A phenylalanine on a β-strand, flanked by a valine, a proline and several charged side chains, marks the site considered here on a phage tail protein from Bacillaceae. The binder is an antibody Fv. All structures and changes in binding described below are computed predictions, and none has been measured.

The target sequence is: MSKLRETILNIKDIKIEKVFVPEWNVEVEVRGLSGAARNRILSKAIDNKGNINFDAMYPDLIVASLFDPELNEPIFKPEVRDAINAKSGKALERISRVAMKLSGLDDGQIDEKVKN

The starting design is: VH: EVKLHQSGAELVNPGASVKISCKAPGYNNTNQPDEWVKQRPGHGLEWIGEIKPRKGKTNYNEKFKDKATFTADTSSNTAYMQLSSLTSDDSAVYYCAKGRFYYWGQGTTVTVSS VL: DIELTQSPSSMYASLGERVTITCKASQDISYSVNWFQQKPGKSPKTLIYHAGLLADGVPSRFSGSGSGQDYSLIISSLEFEDMGIYYCLQIRKYPYTFGGGTKLELK

The two are predicted to dock like this:
């Protein structure tokens, strides 16, 4: 069996960050999306002109990325995605930005290494 | 709005114990830790430990595990820290914090007389 | 234990100046850094949480940046009320640890 195959499949490469949400007075665990979840969420959010519908994407990101740090399980089920849209827009956007960053969906910047 | 109110200043004798309270009437998350922090002049800030009120789970900084004891009363939204066997090194301002240190109490000054 | 080294330990700066305070961790803390301001006789006040998120009520001249082991607090244009002591705190691993502080004084 390939040593590279075993190495790659056994590595836990999903990044996790704990974030306090003042609007909810809770700490949540934000996890990067698996490749499958990332592709599924993007496919659903892209319209027939190739534009991304962020209003449709944010609830799906939150459902897929937010975990209870004590129970090690998702905080939300997919059935509540519409109820999530009723929450604070500022909180939803903040959490979604963290989730996108961890999932490689953010237009990240090279901090101190910018050429110009 | 979350507002943390700590009990008042204490002047105590060496060898005694003191119990500091931290009340958070608007903070109803019993799984989020109450944090305790020590500040001495010239020594900066030191994390003492934390308690999760719902089940009383504690995590102590090893440096303070024989000095501090945490308790909590979820019905009154009040956390407590007891300091035992006080010495002059325990003279400090003690803070509680909540929301992963987002919210801070006003501080409680403990002075151990010589 | 994760050690946080703040730099500088003290500094003088002029009104309107851009101020940068750094916090270097002895190991990766993955954005689990808070920044606080403390005025004499007062409790710490949260400025920045999770490395770069601005706390409610904090002026927008404050910002945070960094990743991995290296984090910064930035004041884009220093004001008189910004004098005080600034602390970083890591909450990635027990025991939680504070930086040594940075005393900021007006020139």
């Amino acid at each position: 069996m390939s040593k590279l195959r075993e190495t790659i499949l056994n590595i836990k490469d999903i990044k996790i960050e704990k974030v306090f949400v003042p609007e909810w007075n809770v700490e949540v665990e934000v996890r990067g999306l698996s490749g499958a979840a990332r592709n599924r969420i993007l496919s659903k959010a892209i319209d027939n002109k190739g534009n991304i519908n962020f209003d449709a994407m944010y609830p799906d990101l939150i459902v897929a990325s937010l975990f209870d740090p004590e129970l090690n399980e998702p905080i939300f089920k997919p059935e509540v995605r519409d109820a999530i849209n009723a929450k604070s827009g500022k909180a939803l956007e903040r959490i979604s930005r963290v989730a996108m960053k961890l999932s490689g969906l953010d237009d990240g910047q090279i901090d101190e290494k910018v050429k110009n | 709005e979350v507002k943390l109110h700590q009990s008042g200043a204490e002047l105590v004798n060496p060898g005694a114990s003191v119990k500091i309270s931290c009340k958070a009437p608007g903070y109803n998350n019993t799984n989020q830790p109450d944090e305790w922090v020590k500040q001495r002049p010239g020594h900066g800030l030191e994390w003492i430990g934390e308690i999760k009120p719902r089940k009383g789970k504690t995590n102590y900084n090893e440096k303070f595990k024989d000095k501090a004891t945490f308790t909590a009363d979820t019905s009154s939204n009040t956390a407590y820290m007891q300091l035992s066997s006080l010495t002059s090194d325990d003279s400090a301002v003690y803070y509680c914090a909540k929301g992963r240190f987002y919210y801070w109490g006003q501080g409680t000054t403990v002075t151990v007389s010589s | 234990d994760i050690e946080l080294t703040q730099s500088p330990s003290s500094m003088y700066a002029s009104l309107g100046e851009r101020v940068t305070i750094t916090c270097k961790a002895s190991q990766d803390i993955s954005y689990s850094v808070n920044w606080f301001q403390q005025k004499p006789g007062k409790s710490p006040k949260t400025l920045i949480y999770h490395a770069g998120l601005l706390a409610d009520g904090v002026p927008s001249r404050f910002s945070g940046s960094g990743s991995g082991q290296d984090y910064s607090l930035i004041i884009s244009s220093l004001e008189f009320e910004d004098m005080g002591i600034y602390y970083c705190l890591q909450i990635r691993k027990y025991p939680y640890t504070f930086g040594g502080g940075t005393k900021l004084e007006l020139k």

Numbering runs sequentially along each chain. Binder residues are marked heavy or light, and unmarked residues belong to the target.

## Round 1: light S30G

Light Ser30, in CDR-L1, only grazes the target's Glu17. In simulations of the complex, the S30G variant is predicted to bind more favorably than the starting design, and it becomes the running best. Glycine makes the same marginal contact, so the contacts do not explain the gain.

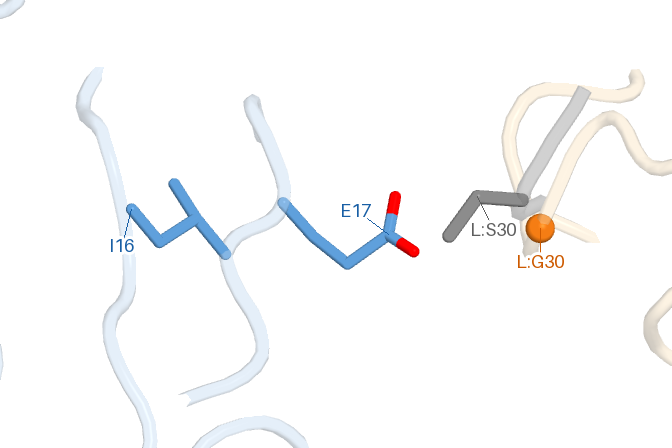
Light S30G is shown with the old side chain in gray, the new residue in orange, and target Ile16 and Glu17 in blue. Throughout, dashed lines are the polar contacts of just the one model drawn; a bond that most other predictions lack is treated as absent in the text.

## Round 2: heavy R100H

Heavy Arg100, in CDR-H3, lies against Phe20 and forms a salt bridge with Glu27. On this prediction, R100H would make binding weaker, and it is dropped. Histidine hydrogen-bonds to Glu27 but misses Phe20. The shorter, mostly neutral ring probably offers too little in exchange for the lost charge pairing and packing.

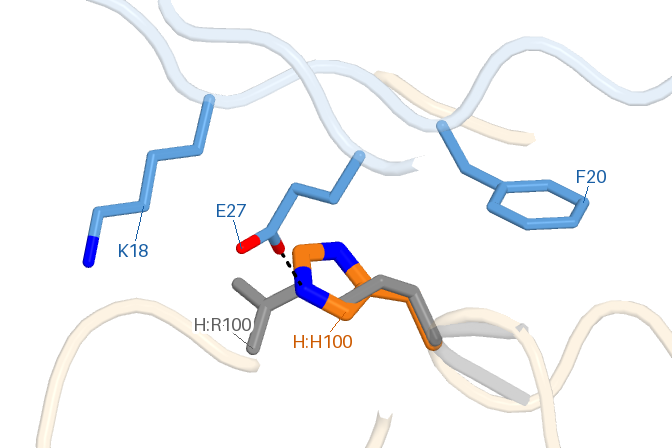
Heavy R100H is shown with target Lys18, Phe20 and Glu27.

## Round 3: heavy Y27V

Heavy Tyr27, in CDR-H1, rests against Asn25. In predicted binding, the Y27V variant is improved, and it becomes the running best. Valine makes no lasting contact with the target, but heavy Gln32 trades its contacts with Phe20 and Val26 for a hydrogen bond to Asn25, and heavy Arg100 reaches Lys18. Removing the ring may let the neighboring loops settle differently.

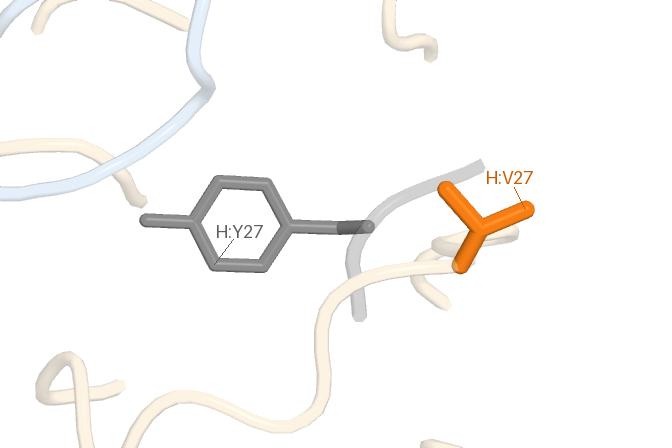
Heavy Y27V is shown with the old binder laid onto the new pose and no target residue near enough to draw.

## Round 4: light Y49K

The framework residue light Tyr49 sits against Pro22 and hydrogen-bonds to Arg94. When evaluated by computation, Y49K hurts binding severely, and it is discarded. The variant cannot be placed reliably on the target. Plausibly, lysine removes a flat surface suited to proline and brings a positive charge close to Arg94.

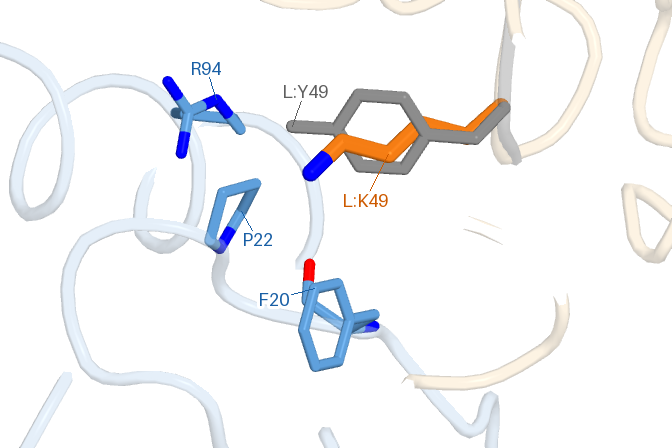
Light Y49K is laid onto the earlier design's pose beside target Phe20, Pro22 and Arg94.

## Round 5: heavy Q32N, G99F and Y103S

Heavy Gln32 hydrogen-bonds to Asn25, heavy Gly99 brushes Phe20, and heavy Tyr103 lies against the same ring. It would seem that Q32N, G99F and Y103S together leave predicted affinity far lower, and none is kept. The asparagine loses the hydrogen bonds, the serine is out of contact, and the new phenylalanine meets Phe20 as heavy Arg100 leaves it. Crowding near Phe20 is a possible cause, though this round cannot separate the edits.

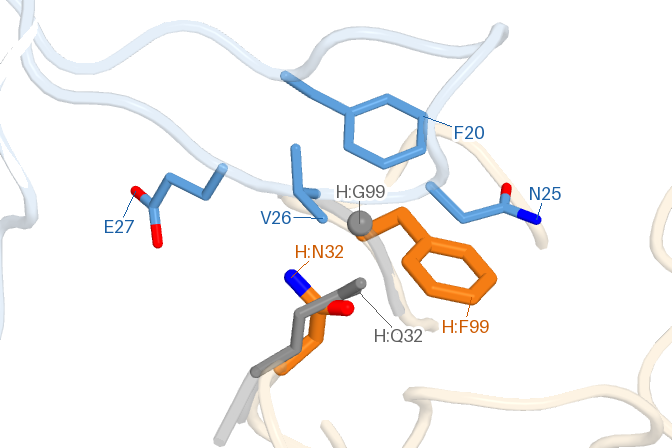
Heavy Q32N and G99F are shown with target Phe20, Asn25, Val26 and Glu27.

## Round 6: heavy R100L

Heavy Arg100 now touches Lys18 and Phe20 while pairing with Glu27. There is reason to expect that R100L makes binding neither stronger nor weaker, so arginine stays. Leucine gives up the salt bridge but covers Lys18, Val19, Phe20 and Glu27, and heavy Arg54 gains a salt bridge to Asp68. These gains appear to offset the lost charge.

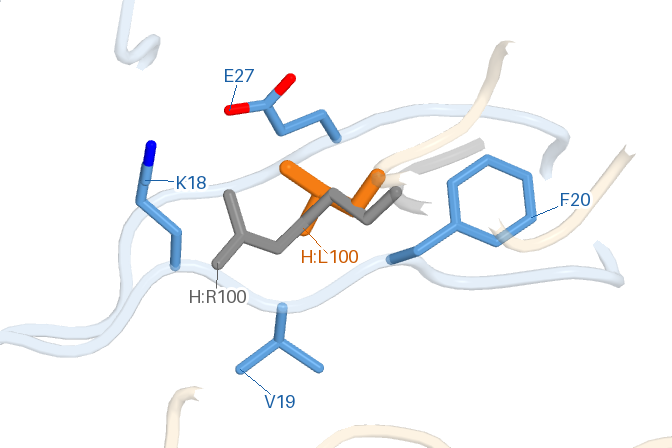
Heavy R100L is shown with target Lys18, Val19, Phe20 and Glu27.

## Round 7: heavy R100S and Y103F, light S32L

Heavy Arg100 spans Lys18, Phe20 and Glu27, heavy Tyr103 adjoins Phe20, and light Ser32 just reaches Glu17. In simulations, the variant with heavy R100S, heavy Y103F and light S32L is predicted to bind far less favorably than the running best, and it is set aside. No dependable arrangement of the complex emerges. Serine may be too small to replace the arginine's packing, but either other edit could contribute.

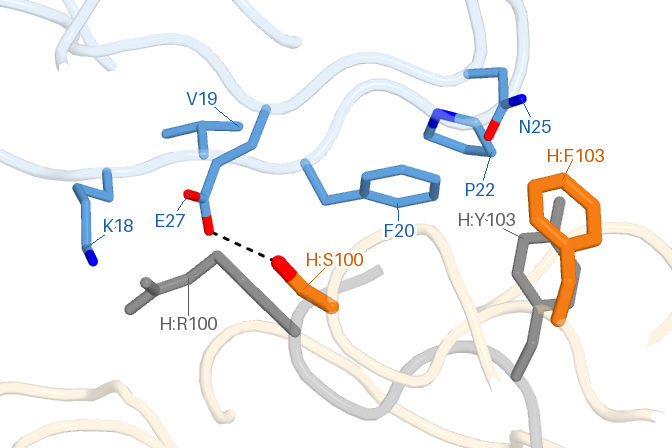
Heavy R100S and Y103F are shown with target Lys18, Val19, Phe20, Pro22, Asn25 and Glu27.

## Round 8: heavy P33R

Heavy Pro33, in CDR-H1, has only glancing contact with Glu27. On this prediction, P33R would leave binding much the same, and proline remains. The arginine forms a salt bridge with Glu27 but also approaches Lys18, so attraction and repulsion may cancel.

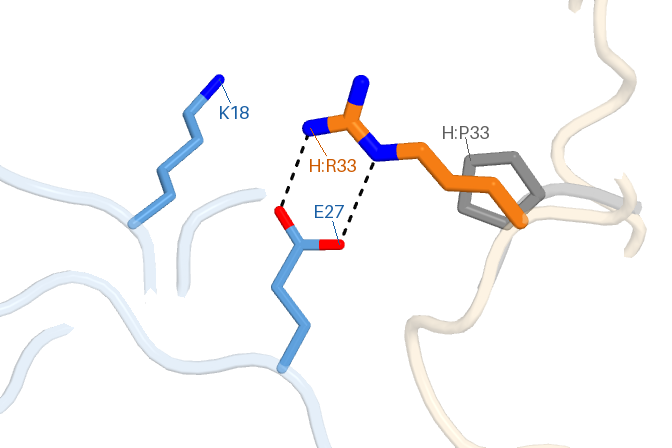
Heavy P33R is shown with target Lys18 and Glu27.

## Round 9: heavy Y103T

Heavy Tyr103, in CDR-H3, sets its ring against Phe20. In computed binding, the Y103T variant is essentially unchanged, and the running best stands. Threonine falls out of contact and heavy Arg100 leaves Phe20, while heavy Arg54 engages Asp68 and Glu70. The ring seems dispensable, perhaps because contacts elsewhere compensate.

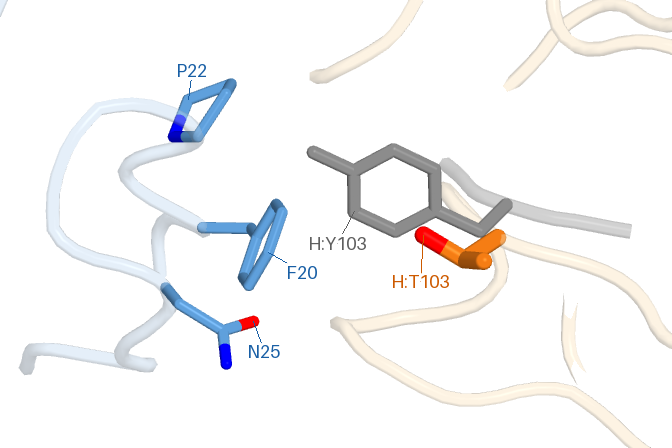
Heavy Y103T is shown with target Phe20, Pro22 and Asn25.

## Round 10: heavy Y102H

Heavy Tyr102, also in CDR-H3, contacts both Phe20 and Pro22. Evaluated in the model, Y102H greatly hurts predicted binding and is rejected. Histidine keeps Phe20 but loses Pro22, and heavy Gln32 loses its hydrogen bond to the Asn25 backbone. The smaller, more polar ring probably fits this nonpolar patch poorly.

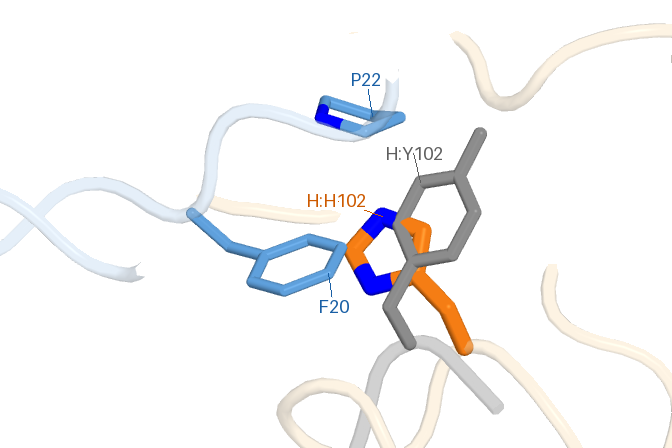
Heavy Y102H is shown with target Phe20 and Pro22.

## Round 11: heavy G99F

Heavy Gly99, at the fringe of Phe20, is now edited alone. It would seem that G99F leaves predicted affinity much lower, so glycine stays. The added ring touches Phe20 and Asn25, but heavy Gln32 loses its hydrogen bonds to Asn25 and heavy Arg100 parts from Phe20. Bulk here apparently displaces more useful interactions, which could suffice to explain round 5.

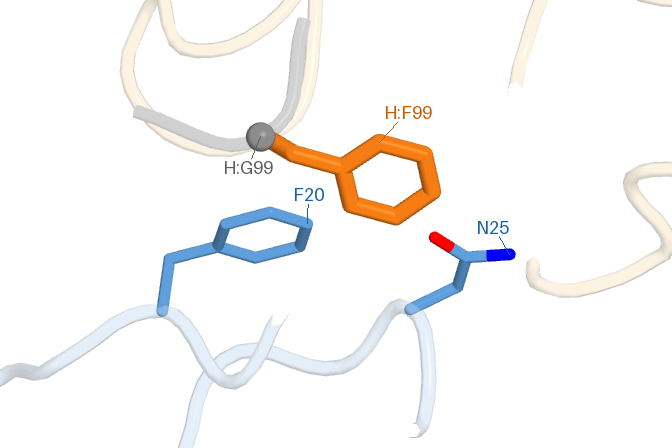
Heavy G99F is shown with target Phe20 and Asn25.

## Round 12: heavy Y102W

This edit enlarges heavy Tyr102, the ring against Phe20 and Pro22. There is reason to expect that Y102W makes binding far weaker, and it is not retained. Tryptophan keeps both partners, yet light Tyr49 loses Pro22 and other light-chain contacts shift. Taken with the histidine result, this suggests a space closely matched to tyrosine.

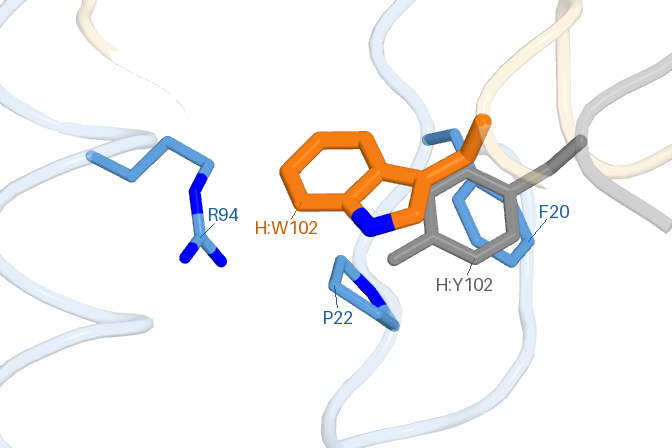
Heavy Y102W is shown with target Phe20, Pro22 and Arg94.

## Round 13: heavy K52P and Y102G, light D56N

Heavy Lys52 pairs with Glu70, heavy Tyr102 covers Phe20 and Pro22, and light Asp56 pairs with Lys90 while lying near the like-charged Glu23. In simulations, the variant with heavy K52P, heavy Y102G and light D56N is predicted to bind far less favorably than the running best, and it is discarded. Its position on the target is too uncertain to assign contacts. Losing the tyrosine is a likely contributor, although both charges disappear with it.

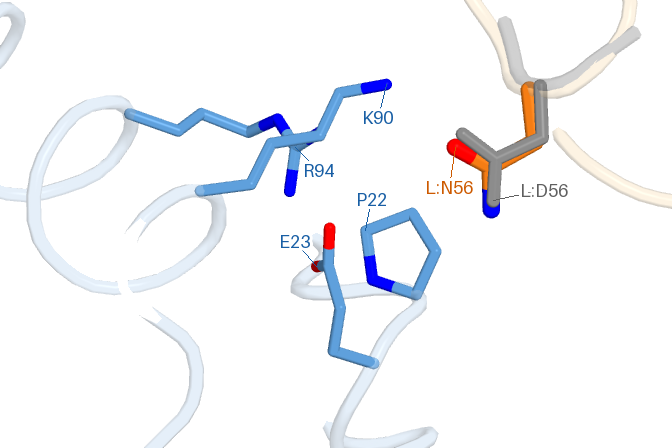
Light D56N is shown with target Pro22, Glu23, Lys90 and Arg94.

## Round 14: heavy T30Q, Q32V and R100F

Heavy Thr30 skims Asn25 and Val26, heavy Gln32 hydrogen-bonds to Asn25, and heavy Arg100 meets Lys18, Phe20 and Glu27. On this prediction, T30Q, Q32V and R100F together would make binding much weaker, and all are dropped. The new glutamine is out of contact, valine cannot supply the side-chain hydrogen bonds, and phenylalanine touches Phe20 and Glu27 without a salt bridge. The combined polar losses may be responsible.

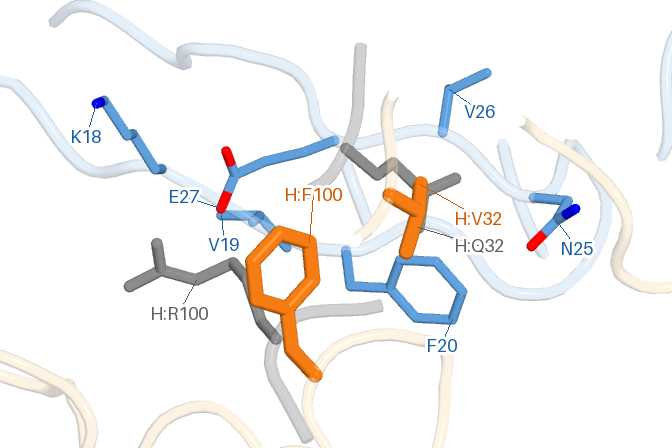
Heavy R100F and Q32V are shown with target Lys18, Val19, Phe20, Asn25, Val26 and Glu27.

## Round 15: light Y31H

Light Tyr31, in CDR-L1, contacts Glu17 and Lys101, and its backbone hydrogen-bonds to Glu17. In modelled binding, the Y31H variant is about unchanged, so tyrosine remains. The new histidine and light His50 gain hydrogen bonds to Glu17, while the Lys101 contact and the salt bridge from light Arg92 to Glu17 disappear. The exchange appears roughly even.

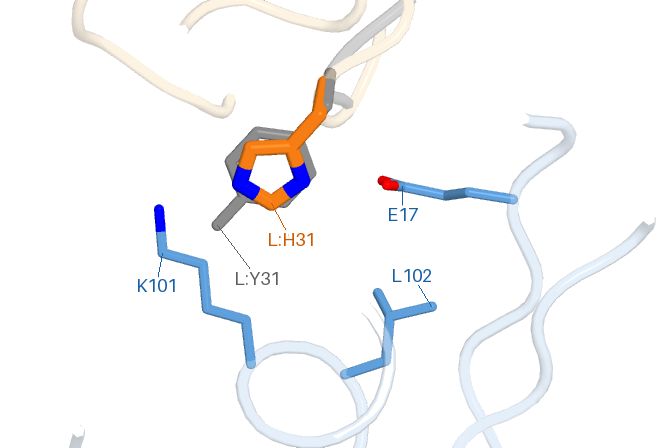
Light Y31H is shown with target Glu17, Lys101 and Leu102.

## Round 16: light R92N

Light Arg92, in CDR-L3, forms a salt bridge with Glu17. When evaluated by computation, R92N neither helps nor hurts binding appreciably, and arginine stays. Asparagine makes no persistent contact. The salt bridge may be worth little because pairing the charges costs them favorable interactions with water.

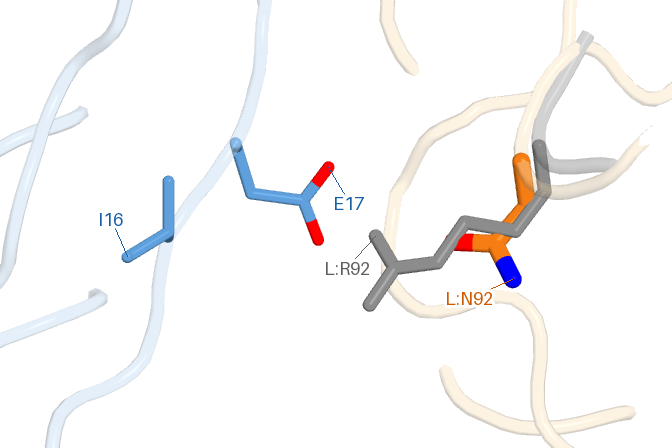
Light R92N is shown with target Ile16 and Glu17.

## Round 17: heavy K52R and R100L, light G52D

Heavy Lys52, in CDR-H2, pairs with Glu70, heavy Arg100 meets Lys18, Phe20 and Glu27, and light Gly52, in CDR-L2, has no regular partner. It would seem that heavy K52R, heavy R100L and light G52D together leave predicted affinity higher, and the variant becomes the running best.

Heavy Arg52 bridges Glu27 and Glu70, heavy Leu100 extends the packing to Val19, and light Asp52 pairs with Lys101. Heavy Asn31 also gains a backbone-to-backbone hydrogen bond with Glu27. Since R100L alone is predicted to be neutral, the gain probably involves one or both of the other edits, with heavy Arg52 perhaps taking over the pairing that leucine gives up.

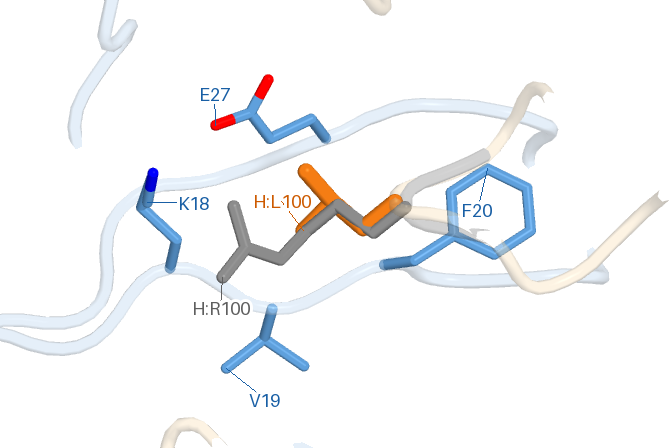
Heavy R100L is shown with target Lys18, Val19, Phe20 and Glu27.

## The resulting design

The best design overall carries heavy Y27V, K52R and R100L with light S30G and G52D. It is predicted to bind far better than the starting design, and its interface is modelled with confidence.

Its sequence is: VH: EVKLHQSGAELVNPGASVKISCKAPGVNNTNQPDEWVKQRPGHGLEWIGEIRPRKGKTNYNEKFKDKATFTADTSSNTAYMQLSSLTSDDSAVYYCAKGLFYYWGQGTTVTVSS VL: DIELTQSPSSMYASLGERVTITCKASQDIGYSVNWFQQKPGKSPKTLIYHADLLADGVPSRFSGSGSGQDYSLIISSLEFEDMGIYYCLQIRKYPYTFGGGTKLELK

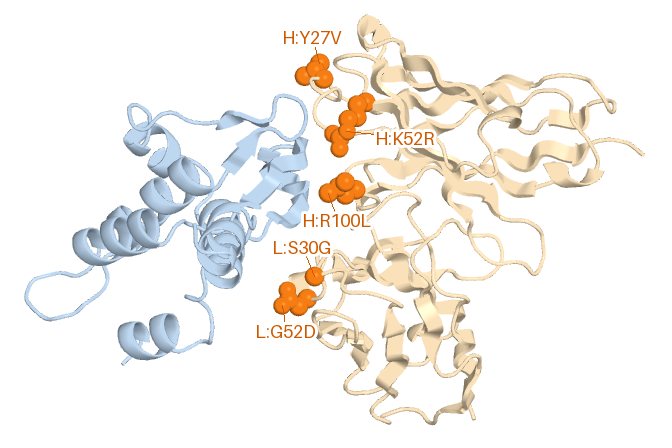
The whole final complex is shown with the target in pale blue, the binder in pale orange, and side chains that differ from the start as orange spheres.

The predictions favor a close fit around the target's Phe20 and Pro22, with tyrosine at heavy 102 and light 49 and glycine at heavy 99. Heavy 100 accepts arginine or leucine, both able to lie along the strand, whereas heavy 103 can do without its ring. Glutamine at heavy 32 appears useful for hydrogen bonding to Asn25, although it is never edited alone. At the margins, the smaller valine at heavy 27 and glycine at light 30 are preferred.

Around this center, the predictions favor complementary charges: arginine at heavy 52 facing Glu27 and Glu70, and aspartate at light 52 facing Lys101, supported as a set with leucine at heavy 100. A salt bridge alone need not improve predicted binding, as heavy 33 and light 92 show. The changes to avoid, on these predictions, are bulk at heavy 99, histidine at heavy 100, a smaller or larger ring at heavy 102, and lysine at light 49.